The target is the outer membrane lipoprotein carrier protein LolA from Aureispira.

Target sequence: MKWIKNVLSISFLFLMVVTVNAQTKQAFKEKSDPEATKILKNLKKIYGKYEGIEIEYNLELEYGDDKEVQSGKILQAGDKYRINNNGNIIINDGETVWMYIKKQNEVQINDYIADEGTPFTPAKIFNIDENDEEFVYVITGEDNKGYKIEFKPRDRDSEIMKIRIRVDKAQSKINSVKVFSDDGSRMTFLVKSIKNTKPVSKTFQFNKDKHPGVKVIDLRD

Starting minibinder: MFFFLLFLILFRVRFRFKRILRLAKEKGLSKEEIKELKEEYRKSILANLGAFFSKKGKKKKKHKKKDDDDFDDISDAFDEVVDELEKRVKKKKD

Predicted structure:
Amino acid sequence: MKWIKNVLSISFLFLMVVTVNAQTKQAFKEKSDPEATKILKNLKKIYGKYEGIEIEYNLELEYGDDKEVQSGKILQAGDKYRINNNGNIIINDGETVWMYIKKQNEVQINDYIADEGTPFTPAKIFNIDENDEEFVYVITGEDNKGYKIEFKPRDRDSEIMKIRIRVDKAQSKINSVKVFSDDGSRMTFLVKSIKNTKPVSKTFQFNKDKHPGVKVIDLRD
Amino acid sequence: MFFFLLFLILFRVRFRFKRILRLAKEKGLSKEEIKELKEEYRKSILANLGAFFSKKGKKKKKHKKKDDDDFDDISDAFDEVVDELEKRVKKKKD
């Protein structure tokens, strides 16, 4: 009887391995919705025409019963940017980074070394290529406010469970981005406005006069 | 999606630190000890954020690398910060 039990166990295990492989191959071959791709490419086209982009937002953070709301503003033109989040400010002018810490009334100054590939820019959250190898994206809903598009990571070990974007139908505009983390935390980026702007060079400079008594920590070489 | 990755990492680390503070209160750490934990956490997070945005100290890694490597590095640095603080709290007597 032991050899029969072992043969049945091996056969059952083989069937389960084949089933799991088929599901895994289907998941890796899963294609993004062409209509979602069309919507996202249109958003990229609209925002790509902006000389500078200004984004005002609320950020909602959730973990269990803990909730927090922050607010901020992003200004970006090319590789230059300014982020103000709850009064903390990060400025990159392409050569220098200023990081202002409101609570300390302190600014740290560093060199920016852009030596590789695509630099980090805050507005990249609105640039989604159809050939994204990291995510599968599908339309999961539509209502009178617009489309719900969900991004599922292809990497099953990702800390991100999914990303949900809500896109306004009438204005062709991103209304929100929600990140669902595998530890149960949730982050919702609520867009208040997205504007085409013409920033001047001082937009990407730290203005010491706006911060009387600021402590300067210059870490540049 | 780099902007979201940084917020996700910061968010995860912040929630880990909130749990460490709850453990510290359960172990009876004084208000002054808890204040010191908060100050050390803030300083360490800000130092690593400064390095991340400046890319300072990445000379040895100037060869071709993906943007994901940068986020892995800062995620590891943040995890090290909260790991050290957690160890200190766990060493305290109940």

Every structure and outcome here is computed, and none has been confirmed by experiment.

What does Arg12Ser do in the binder's first helix? The starting design has no reliably modelled position on the target, so Arg12 has no known partner.

Prediction: The mutant is inferior by the score. Its placement is also uncertain, leaving no contacts to explain why.

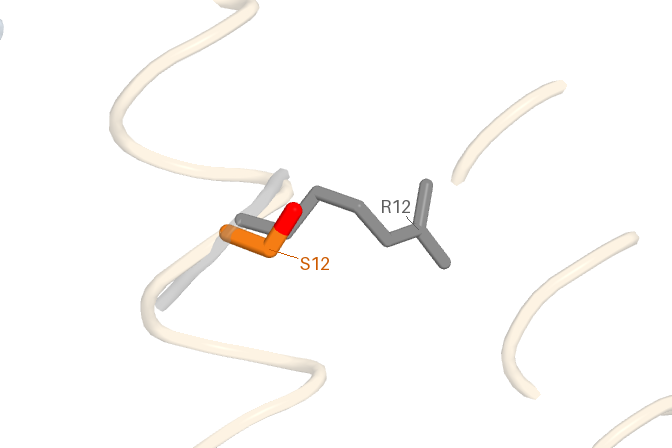
Arg12Ser, with no target residue near enough to draw; close-ups show old side chains in gray, new ones in orange and target residues in blue. Here and below, any dashes link polar atoms that lie close in one sampled model; some don't hold up in repeat predictions, and the text doesn't count them.

How does Lys18Arg + Phe53Ala fare? These residues sit in the first and second helices, neither with established contacts.

Prediction: It comes out behind, still without a dependable placement. Neither substitution can be blamed individually.

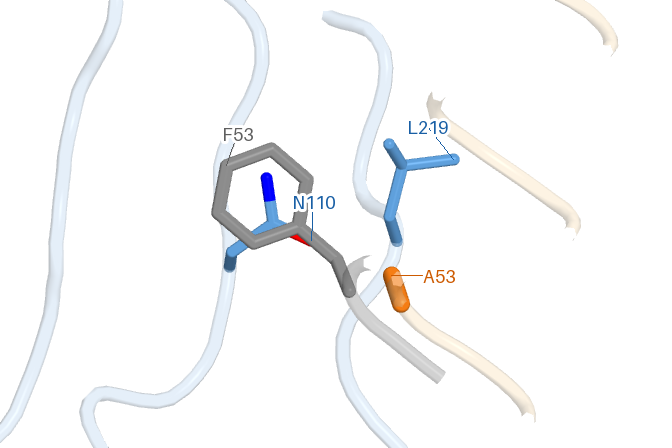
Phe53Ala, with target Asn110 and Leu219.

What about Phe4Leu, early in the first helix? Phe4 likewise has no assignable partners.

Prediction: Predicted binding is stronger, and this mutant becomes the parent sequence. The binder now settles onto the target, with Leu4 against target Met187 and Phe189. A smaller, flexible hydrophobic side chain may fit this patch more easily than a ring.

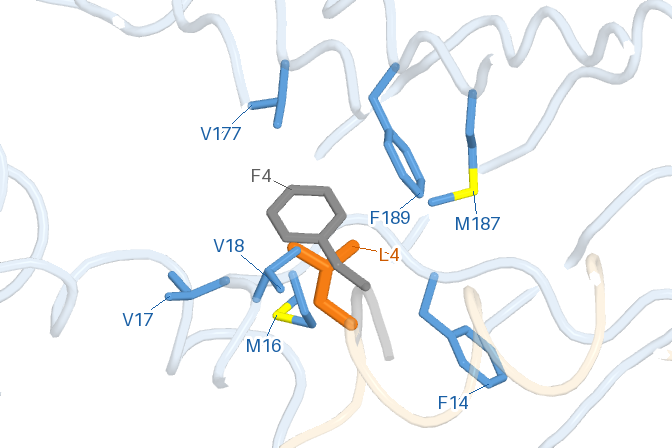
Phe4Leu, with target residues including Val177, Met187 and Phe189.

Does Met1Lys make a difference? Met1, in the binder's opening loop, only grazes target Phe120.

Prediction: Predicted affinity is lower, and the placement becomes uncertain. A charge may be unwelcome near that ring, though so faint a contact explains little.

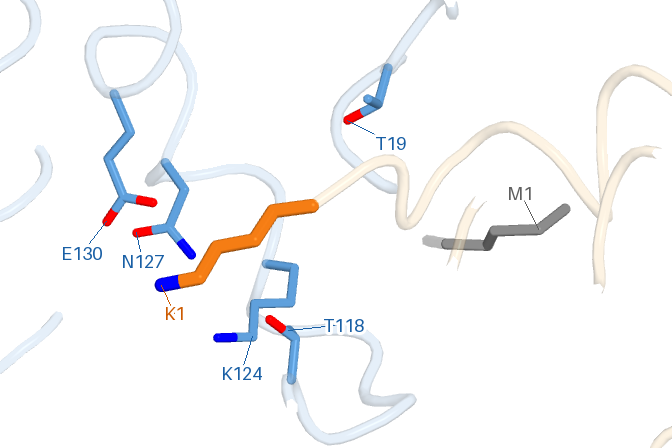
Met1Lys overlaid on the parent complex, with target residues including Thr118, Lys124 and Asn127.

What follows from Phe11Gln? In the first helix, Phe11 rests on the target's strand residues Leu59 and Leu61.

Prediction: The mutant falls far behind and no longer docks convincingly. This parent may depend on the ring's hydrophobic contact, which a polar amide replaces poorly.

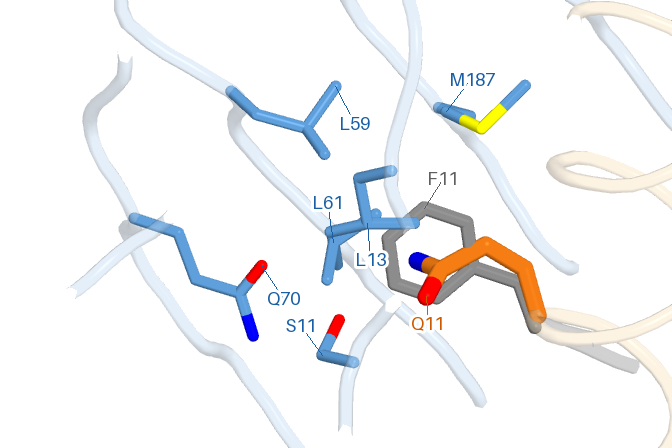
Phe11Gln overlaid on the parent complex, with target residues including Leu59, Leu61 and Met187.

What happens with Arg14Phe? One turn further along, Arg14 forms a salt bridge with target Glu68.

Prediction: Predicted binding is weaker, with no clear docking position. Phenylalanine cannot pair with a carboxylate, so the lost charge is a likely cause.

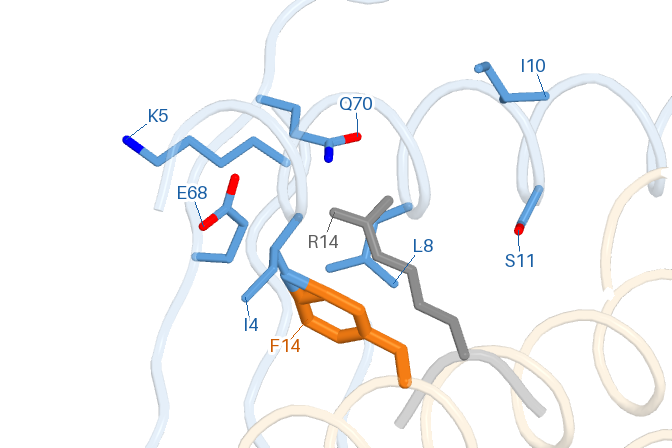
Arg14Phe, with target residues including Glu68 and Gln70.

Where does Lys38Arg lead? Lys38, in the second helix, has no consistent partner on the target.

Prediction: The mutant is inferior by the score, and its placement is unreliable. The charge is preserved, and the contacts offer no explanation.

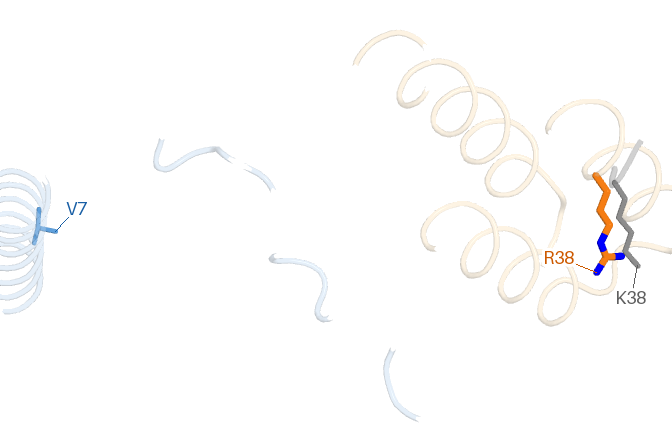
Lys38Arg, with target Val7.

How does Phe7Met + Arg14Lys compare? In the first helix, Phe7 makes no lasting contact, while Arg14 pairs with target Glu68.

Prediction: The score is essentially level, so the parent sequence stays. The binder shifts, Met7 meets target Leu59, and Lys14 keeps the salt bridge. Either positive side chain may serve at 14, although the two substitutions could offset each other.

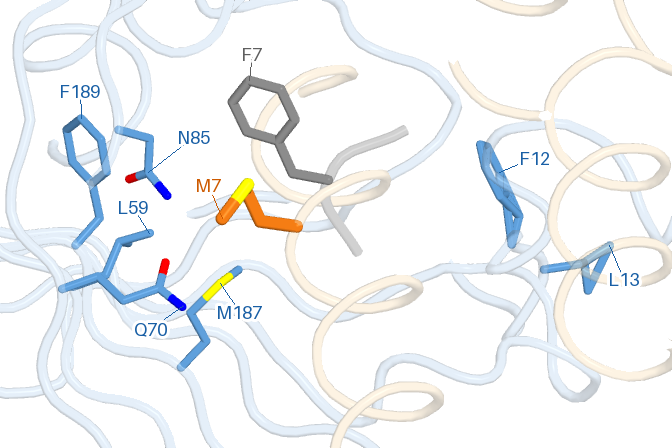
Phe7Met, with target residues including Leu59, Asn85 and Met187.

What is the effect of Leu8Phe? From the first helix, Leu8 leans on target Val179 and Met187.

Prediction: Predicted affinity is higher, making this the new parent sequence. Phe8 keeps both partners and adds target Ser181, plausibly covering more of the sheet. The binder also shifts, bringing its Phe3 to target Ile125 and its Leu46 into a backbone hydrogen bond with target Gln108.

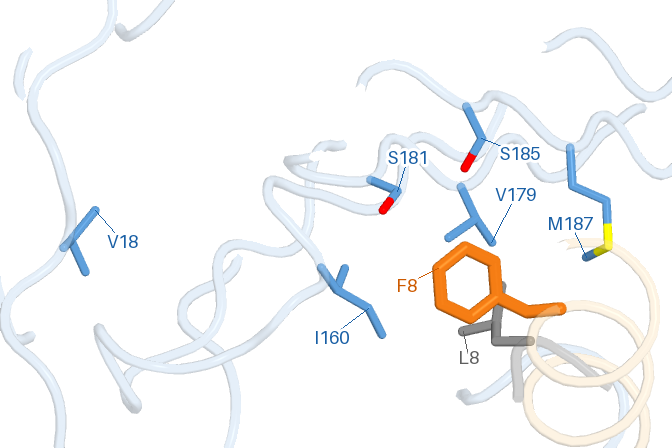
Leu8Phe, with target residues including Val179, Ser181 and Met187.

And Arg22Tyr? Late in the first helix, Arg22 makes a salt bridge with target Asp66.

Prediction: Predicted binding is much weaker, and the binder loses its defined position. Neutral tyrosine cannot reproduce the charge pair, which may secure this end of the helix.

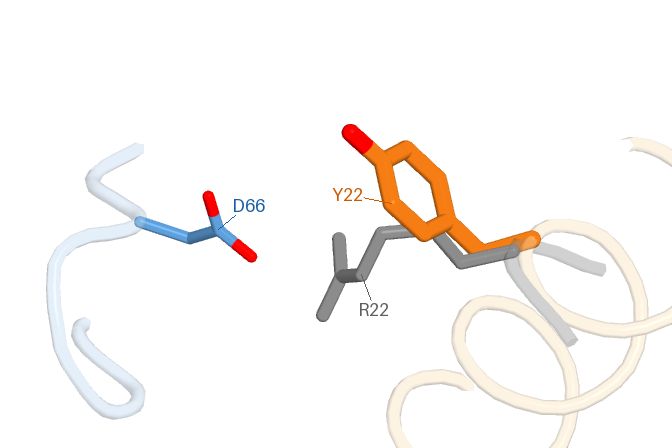
Arg22Tyr, with target Asp66.

What does Leu46Asn change? Leu46, in the second helix, lies against target Ile101 and makes that backbone hydrogen bond with Gln108.

Prediction: The mutant is far inferior by the score and has no trustworthy placement. Asparagine is a poor partner for isoleucine and favors helices less than leucine, and either could contribute.

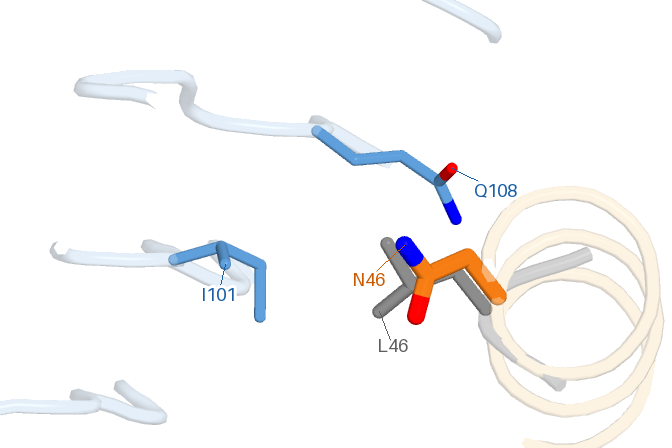
Leu46Asn overlaid on the parent complex, with target Ile101 and Gln108.

How does Val13Ala + Asp69Gln + Asp72Ser perform? Val13 is in the first helix and both aspartates are in the third, none in regular contact with the target.

Prediction: It comes out ahead, and all three substitutions enter the parent sequence. The new residues make no regular contacts either, but binder Leu5 gains target Val179 and binder Leu6 gains target Phe120, while Leu4 leaves target Met187. Better helix formation or less negative charge might help, though the contacts single out no cause.

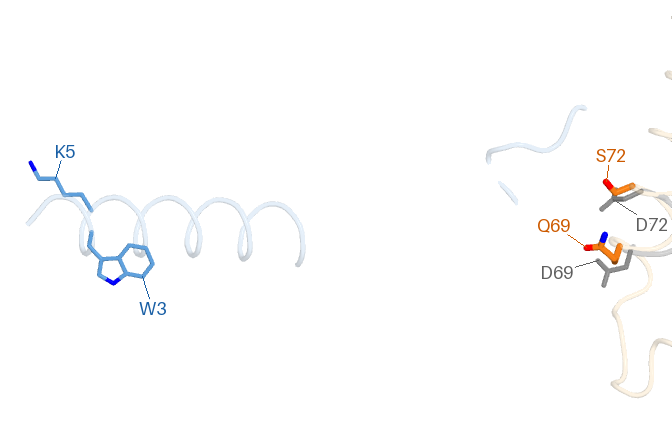
Asp69Gln and Asp72Ser, with target Trp3 and Lys5.

What comes of Arg42Lys? In the second helix, Arg42 lies along target Gln104 and pairs with target Glu106.

Prediction: Predicted affinity drops sharply. Lys42 only brushes Gln104 and loses the salt bridge, and the backbone hydrogen bonds of binder Leu46 and Phe53 also disappear. Arginine's reach and broad charged tip apparently matter here, beyond charge alone.

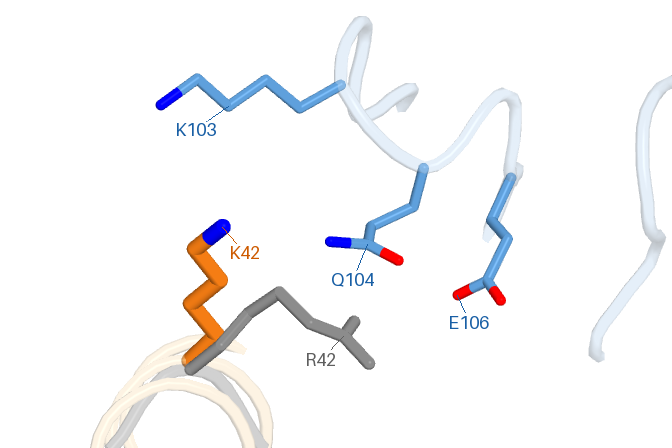
Arg42Lys, with target Lys103, Gln104 and Glu106.

What does Phe8Ala do? By now, Phe8 touches target Ile160, Val179, Ser181, Ser185 and Met187.

Prediction: The mutant comes out behind. Ala8 just reaches Met187, the binder shifts, and its Arg12 loses a hydrogen bond to target Ser181. Since phenylalanine also outdid leucine, this site seems to reward hydrophobic bulk.

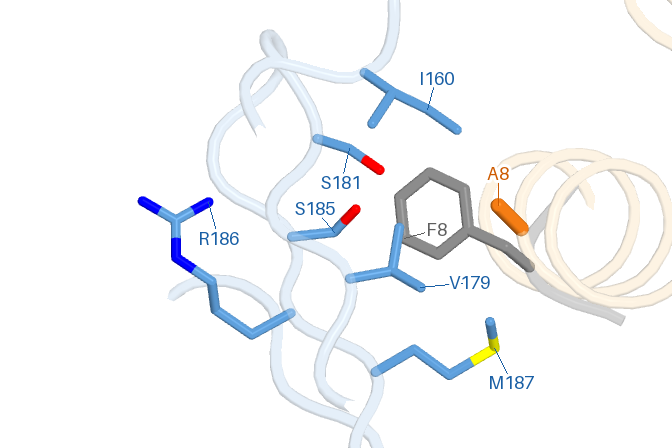
Phe8Ala, with target residues including Ile160, Val179 and Met187.

How about Phe53Ile? Phe53, in the second helix, nestles among target Val97, Met99, Tyr112 and Phe120, and its backbone hydrogen bonds to that of target Ile113.

Prediction: Predicted binding is weaker. Ile53 keeps Val97 and finds target Ile90, but loses the other partners and the hydrogen bond. A smaller, branched side chain probably cannot span this site as the ring does.

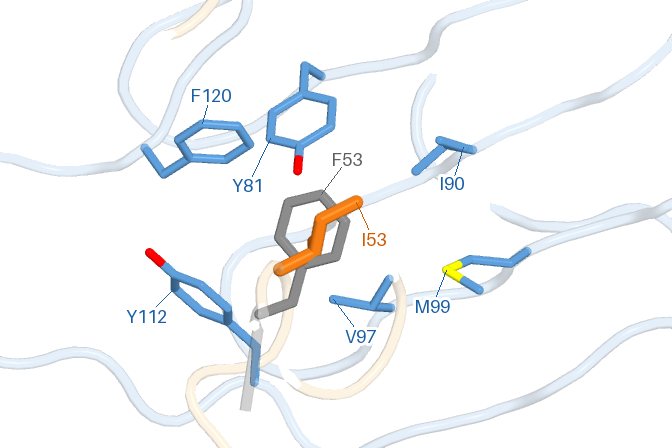
Phe53Ile, with target residues including Val97, Met99, Tyr112 and Phe120.

What results from Arg12Leu + Arg14Ser? Arg12 now pairs with target Glu159 and Asp183, hydrogen bonds to Ser181 and touches Ser185. Arg14 still pairs with target Glu68.

Prediction: Predicted affinity is far lower, and no dependable complex emerges. Stripping the first helix of these salt bridges is the likely reason. The blame cannot be divided, though separate neutral replacements at each position also scored lower.

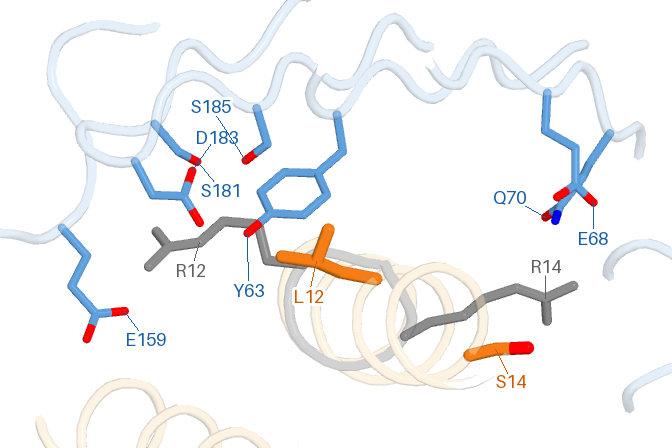
Arg12Leu + Arg14Ser, with target residues including Glu68, Glu159, Ser181 and Asp183.

How does Phe11Asn + Phe15Met turn out? In the first helix, Phe11 touches target Leu61, Glu62, Ser185 and Met187, while Phe15 touches target Leu61, Tyr63 and Asp66.

Prediction: The mutant is superior by the score and becomes the parent sequence. Asn11 retains only Leu61, while Met15 keeps the old ring's partners and adds target Glu62 and Lys67. Binder Phe7 also gains target Asn85. Glutamine at 11 fared very poorly in an earlier parent, so the flexible methionine or the interface built up since may compensate for the lost ring. Neither substitution can be credited alone.

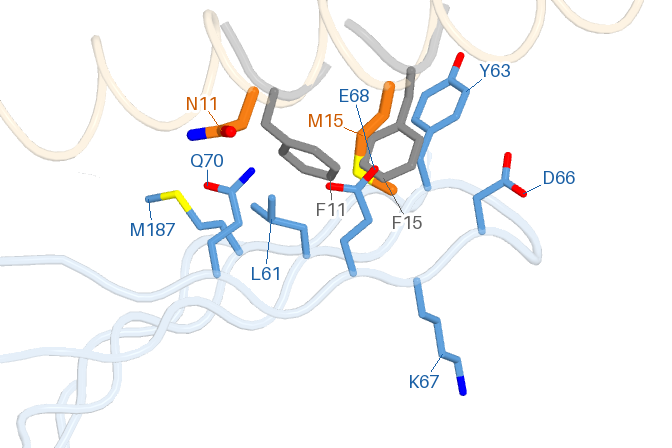
Phe11Asn + Phe15Met, with target residues including Leu61, Tyr63, Asp66 and Lys67.

The best design overall carries Phe4Leu + Leu8Phe + Phe11Asn + Val13Ala + Phe15Met + Asp69Gln + Asp72Ser. It is far superior to the start by the score, and its interface is confidently modelled.

Final minibinder: MFFLLLFFILNRARMRFKRILRLAKEKGLSKEEIKELKEEYRKSILANLGAFFSKKGKKKKKHKKKDDQDFSDISDAFDEVVDELEKRVKKKKD

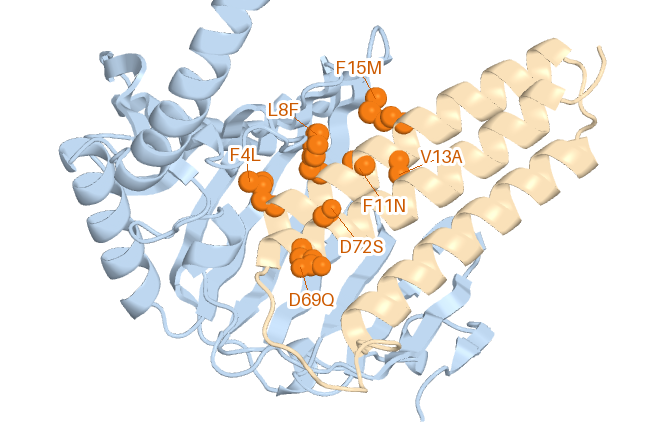
The whole final complex, with the target in pale blue, the binder in pale orange and side chains that differ from the start as orange spheres.

The predictions favor a first helix that lays hydrophobic side chains across LolA's sheet: leucine at binder position 4, near target Val177 and Met187, and a large ring at 8, over target Val179 and Ser181. Methionine at 15 with asparagine at 11 suits the area around target Leu61, though that support applies only to the pair.

Further along, they favor positive charges facing the target's acids: binder Arg12 at Glu159 and Asp183, arginine or possibly lysine at 14 at Glu68, and Arg22 at Asp66. In the second helix, the preferred residues are arginine at 42 for target Glu106, leucine at 46 against target Ile101, and phenylalanine at 53 beside target Val97, Met99 and Tyr112.

The changes to avoid, by these predictions, are neutralizing those arginines, trading Arg42 for lysine, shrinking the rings at 8 or 53, making 46 polar, and placing glutamine alone at 11.